Client: Which surface of the target does this binder cover?

Consultant: A mostly helical patch of hydrophobic and charged side chains on the MPN domain of UPF0758 protein Rxyl_1530, from Rubrobacter xylanophilus. All structures and binding outcomes here are computed predictions, not measurements.

Client: The target sequence is: VISSPADVDGLLRGRIANLDREHFVVVLLNTKNEVIEAPTISVGTLSSSLVHPREVFKPAIRASAASVVLAHNHPSGRVEPSREDREVTGRVAEAGGIIGIEVLDHVIVGEGYFSMKEHGML

The starting 69-residue minibinder is: MIVFSEYLKKLGSDGAEFIYNWLKKNKPELFEYIENKKDVDFEKYPSIAALLDIVIELGIKERRERAAQ

Modelled complex:
Amino acid sequence: VISSPADVDGLLRGRIANLDREHFVVVLLNTKNEVIEAPTISVGTLSSSLVHPREVFKPAIRASAASVVLAHNHPSGRVEPSREDREVTGRVAEAGGIIGIEVLDHVIVGEGYFSMKEHGML
Amino acid sequence: MIVFSEYLKKLGSDGAEFIYNWLKKNKPELFEYIENKKDVDFEKYPSIAALLDIVIELGIKERRERAAQ
Repeated sequence: VISSPADVDGLLRGRIANLDREHFVVVLLNTKNEVIEAPTISVGTLSSSLVHPREVFKPAIRASAASVVLAHNHPSGRVEPSREDREVTGRVAEAGGIIGIEVLDHVIVGEGYFSMKEHGML
Repeated sequence: MIVFSEYLKKLGSDGAEFIYNWLKKNKPELFEYIENKKDVDFEKYPSIAALLDIVIELGIKERRERAAQ
């Protein structure tokens, strides 16, 4: 069950925190906030061409997810979001509102974690 | 031009069926908005990813039109 950004960090830390490229993951949640699956959407520097709303929501629809959480790492280990991280998040969240699958948070995992929701960026 | 629901039936794929059922159950107002679009050539969108693009684009447009009223 995902109830906080710490839960997302705990889920993904061992998988992506120390990787040498950016891995963008979408955590798919059911109506009880249980994890359905957490596919990797792209590998490489985040951009609108690499992380497009259709690539987030295709697996979400196939899995009948009620909501999603976005997550990625920075190769540096620093967790401060870039401008592009914030722009991608906004674009995906807007699309989620259109189709009815809420984006609950975007969590950056590295030396600690950063929750965009906790920082008012969502 | 073919309407959205007829195009999804023509494709007949599992993905087209998912989009149809999802929208009809969860976003019926958007589904009807898309169904009434006579000026969109849905045959230009043959994959699930392309269909999601046009659905999202029309959803943004539908929201803007409501906001302008």

Its pose is uncertain, so binder L52, in helix 4, has no assignable contacts. Does L52Q weaken or strengthen its grip?

Consultant: It weakens the predicted grip. The variant's pose is also uncertain, so contacts cannot say why.

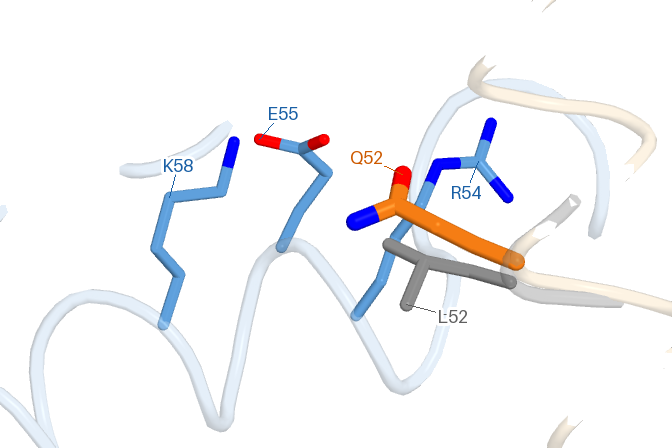
L52Q with target R54, E55 and K58, the old binder overlaid on the new pose, showing the old side chain gray, the new one orange and target residues blue. Dashes in these pictures mark polar contacts in a single prediction; the text follows the consensus of the predictions, so the two can differ.

Client: Binder G59, in the same helix, also lacks reliable contacts. What does G59W do to the association?

Consultant: It weakens the modelled association. Again there is no dependable pose to interpret.

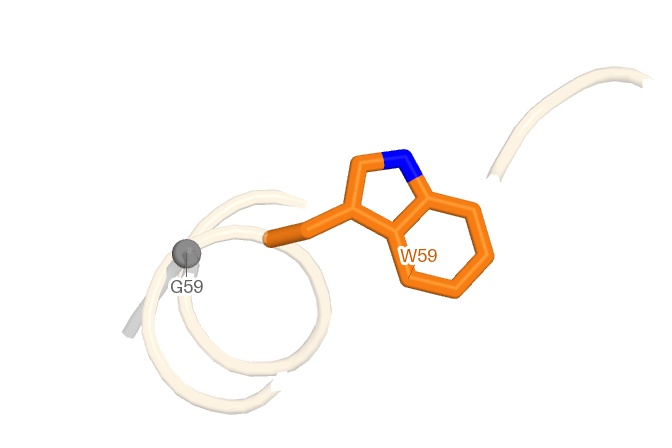
G59W, with the old binder overlaid on the new pose and no target residue close enough to draw.

Client: The partners of binder I48, also in helix 4, are equally unclear. Does I48D improve the fit?

Consultant: Yes, predicted binding improves, and this variant becomes the parent for further mutations. A credible pose emerges, although D48 makes no consistent target contact that would explain the gain.

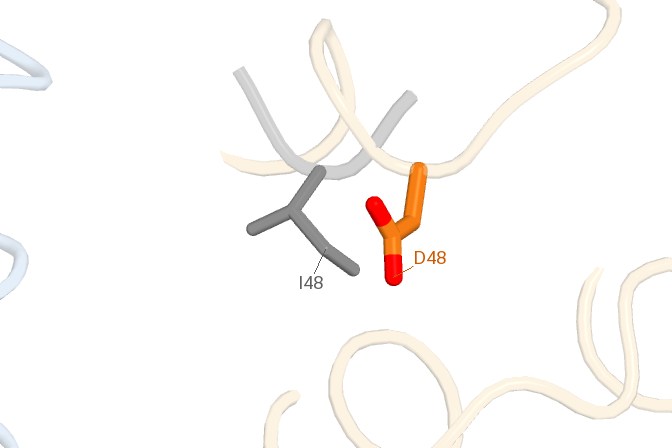
I48D, with the old binder overlaid on the new pose and no target residue within drawing range.

Client: In this parent, binder D53 rests against target R54 and forms a salt bridge with it. How would you categorise D53Q?

Consultant: As affinity-reducing in the prediction. The pose becomes uncertain, plausibly because neutral glutamine cannot replace the charge pairing with arginine.

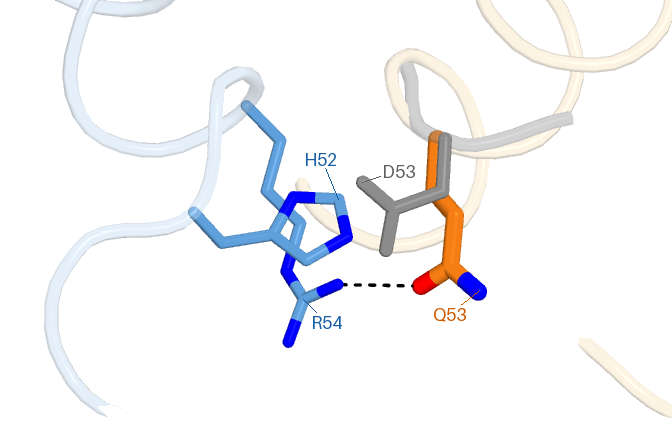
D53Q with target H52 and R54.

Client: Binder L30, in helix 3, just grazes target I98. Which way does L30I shift affinity?

Consultant: Predicted affinity drops steeply, and no reliable pose remains. So light a contact hardly explains that. Perhaps isoleucine, branching next to the backbone, disturbs the binder's own packing.

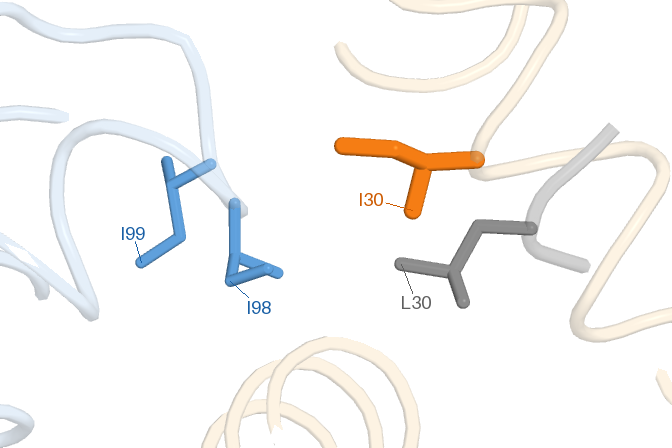
L30I with target I98 and I99.

Client: Back at binder D53, paired with target R54, does D53Y loosen or tighten the grip?

Consultant: It greatly loosens the predicted grip and leaves the pose unresolved. Tyrosine removes the charge, as glutamine does, and its bulk may add a further penalty.

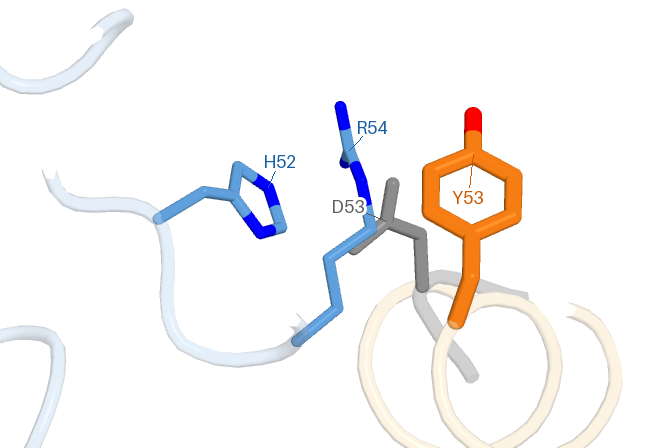
D53Y with target H52 and R54.

Client: Does L30P, replacing the leucine that brushes target I98, weaken or strengthen the association?

Consultant: The computed association is far weaker, with no trustworthy pose. Proline tends to break helices, so both mutations here suggest that leucine supports the binder's shape.

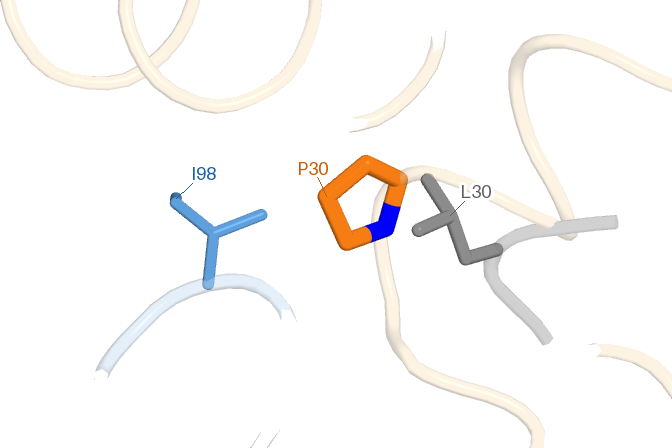
L30P with target I98.

Client: Binder I60, in helix 4, lies against target E94 and I98. Does I60P improve complementarity?

Consultant: No, predicted binding worsens. P60 keeps only target I98. Binder D48 gains a salt bridge to target K58, but binder R63 loses its hydrogen bond to the backbone of target G97 and its packing against G97 and I98. Proline probably distorts this end of the helix.

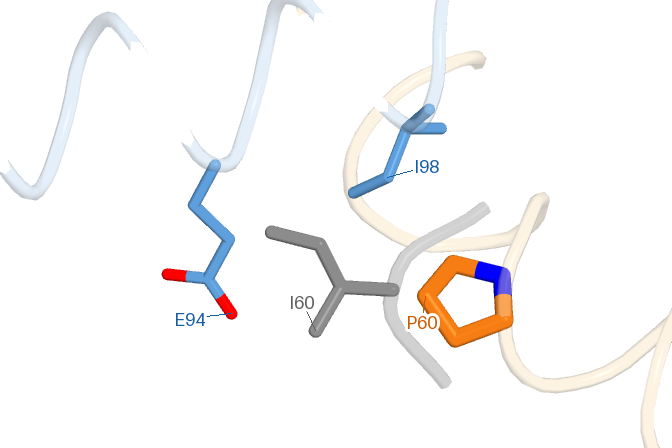
I60P with target E94 and I98.

Client: Binder G15, in helix 2, has no persistent target contact. How does G15I classify?

Consultant: As strongly affinity-enhancing in the prediction, so it joins I48D in the parent. I15 nestles against target K58 and I61, probably filling space that glycine leaves empty.

Elsewhere, binder W22 gains a hydrogen bond to the backbone of target I98 and trades contact with I61 for G100, while binder D48 forms a salt bridge with target R62. Binder F18 leaves target R62, and binder K27 leaves target I99.

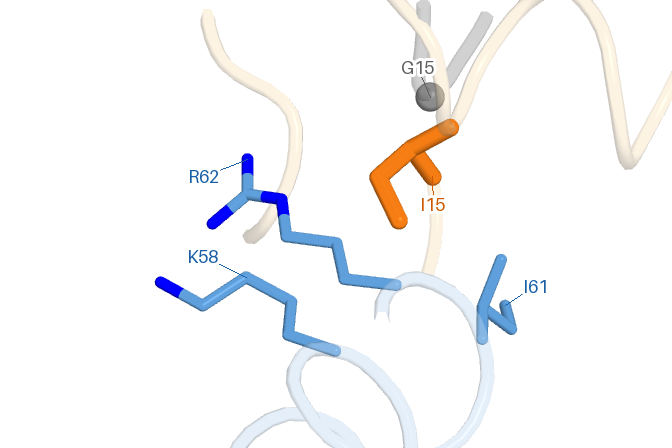
G15I with target K58, I61 and R62, the old binder overlaid on the new pose.

Client: Binder L52 now sits against target R54 and K58. Which way does L52Q move affinity in this parent?

Consultant: Sharply downward, by prediction. Q52 only skims target R54, F57, K58, I61 and I99, though binder I56 picks up target I99. Arginine and lysine have hydrocarbon stems, which likely suit leucine better than a polar amide.

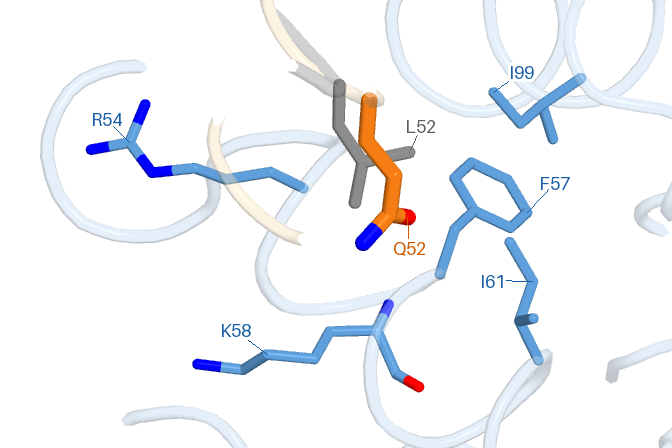
L52Q with target R54, F57, K58, I61 and I99.

Client: Does L52F, at the same contact with target R54 and K58, weaken or strengthen the grip?

Consultant: It greatly weakens the modelled grip. F52 keeps both partners and adds target F57 and I61, while binder I60 gains target I98. However, the binder loses the W22 hydrogen bond, the D48 salt bridge and the packing of D53 against target R54. The ring may fit only by displacing its neighbours.

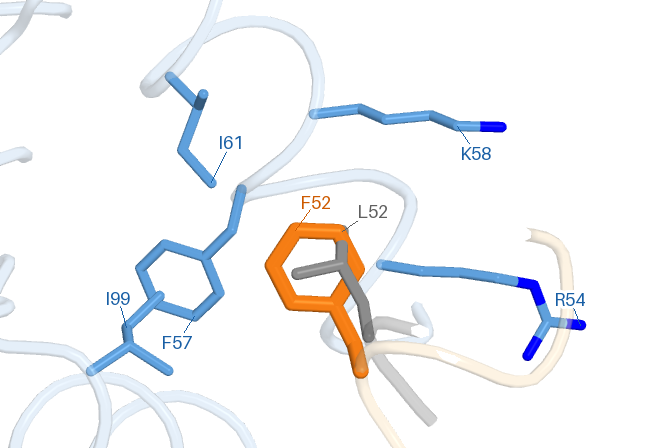
L52F with target R54, F57, K58, I61 and I99.

Client: Binder I56, in helix 4, contacts target A95. How does I56L affect the association?

Consultant: It weakens the predicted association. L56 keeps A95 and adds target I98, and binder R63 gains a salt bridge with target E94, so the contacts do not explain the decline.

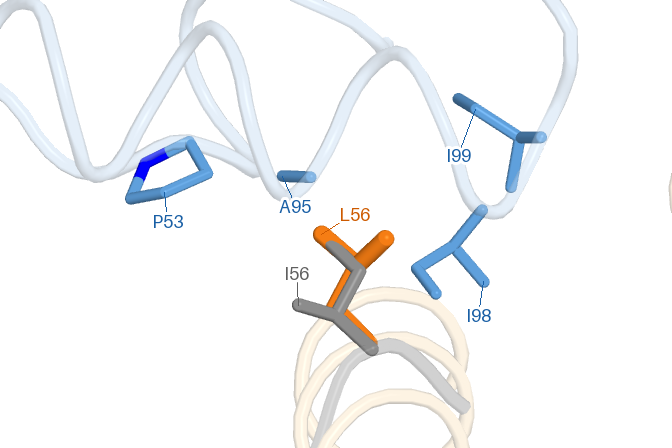
I56L with target P53, A95, I98 and I99.

Client: Does L52D improve the fit where leucine meets target R54 and K58?

Consultant: No, computed binding is far worse, and the pose becomes unreliable. Despite the positive charges nearby, short, charged aspartate probably cannot replace leucine's nonpolar packing.

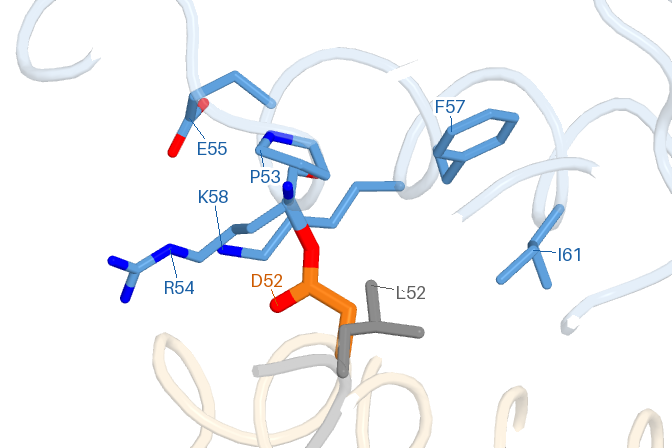
L52D with target P53, R54, E55, F57, K58 and I61.

Client: Binder I19, in helix 2, leans on target I99. Which category does I19A fall into?

Consultant: Strongly affinity-reducing, as modelled. A19 has no lasting target contact, and binder W22 loses its hydrogen bond, though binder I60 gains target I98. Alanine seems too short to support this hydrophobic cluster.

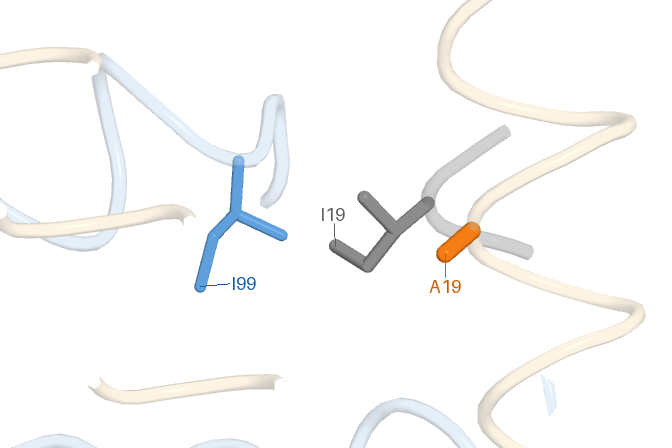
I19A with target I99.

Client: Which direction do you expect for L52M, again replacing the leucine against target R54 and K58?

Consultant: Downward for predicted affinity, though less than with glutamine, phenylalanine or aspartate in this parent. M52 retains both contacts and adds target F57 and I61. Methionine preserves hydrophobicity but may match the surface less well than compact leucine.

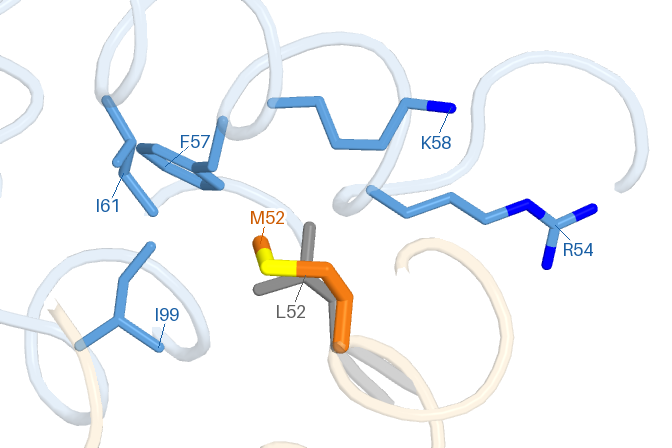
L52M with target R54, F57, K58, I61 and I99.

Client: Binder D14, in helix 2, has no regular partner on the target. Does D14I loosen or tighten the grip?

Consultant: It tightens the predicted grip and is carried into the parent. I14 has no regular partner either, so contacts give no explanation. An effect on the binder's own helix is possible.

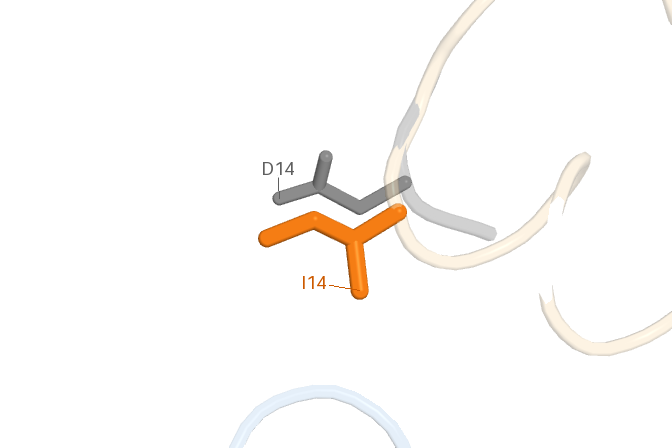
D14I, with no target residue near enough to draw.

Client: Binder D53 still packs and pairs with target R54. Does L at this position, D53L, weaken or strengthen the association?

Consultant: It weakens the computed association. L53 only brushes target H52 and R54. As with glutamine and tyrosine, losing the salt bridge is the likely cost.

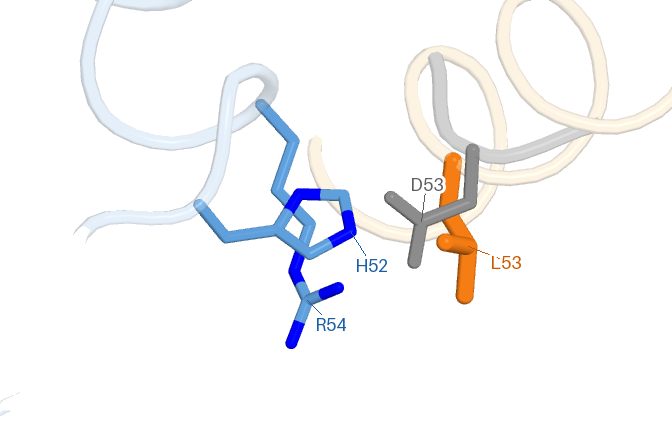
D53L with target H52 and R54.

Client: Which variant ranks best overall?

Consultant: D14I+G15I+I48D, which is predicted to bind far better than the start and has a confidently modelled interface. Its sequence is: MIVFSEYLKKLGSIIAEFIYNWLKKNKPELFEYIENKKDVDFEKYPSDAALLDIVIELGIKERRERAAQ

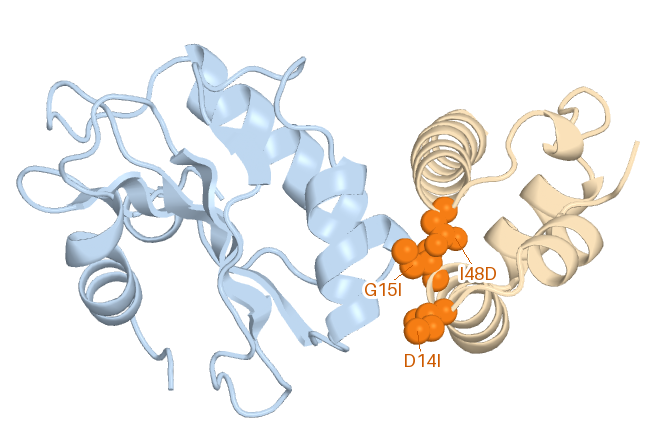
The whole final complex, with the target pale blue, the binder pale orange and the side chains of D14I+G15I+I48D as orange spheres.

Client: What does this target want from a binder?

Consultant: The predictions favor hydrophobic packing from two helices, supported by acidic residues that meet target arginines. On binder helix 2, I15 covers target K58, I61 and R62, F18 meets target I61 and I101, and I19 reaches target I99. Binder W22 lies against target I99 and G100 and hydrogen-bonds to the backbone of I98, a residue that binder K27 also touches from a loop.

On binder helix 4, they favor aspartates at 48 and 53, pairing with target R62 and R54 respectively. They also favor leucine at 52 against target R54 and K58, and isoleucines at 56 and 60 against target A95 and E94. Binder I14 and L30 are preferred despite little or no target contact.

In the binder, the predictions argue against proline at 30 or 60, shrinking I19, neutralising D53, and polar or aromatic replacements for L52. Even conservative mutations such as L52M and I56L lower predicted binding while adding contacts, so side-chain shape appears to matter more than touching extra residues.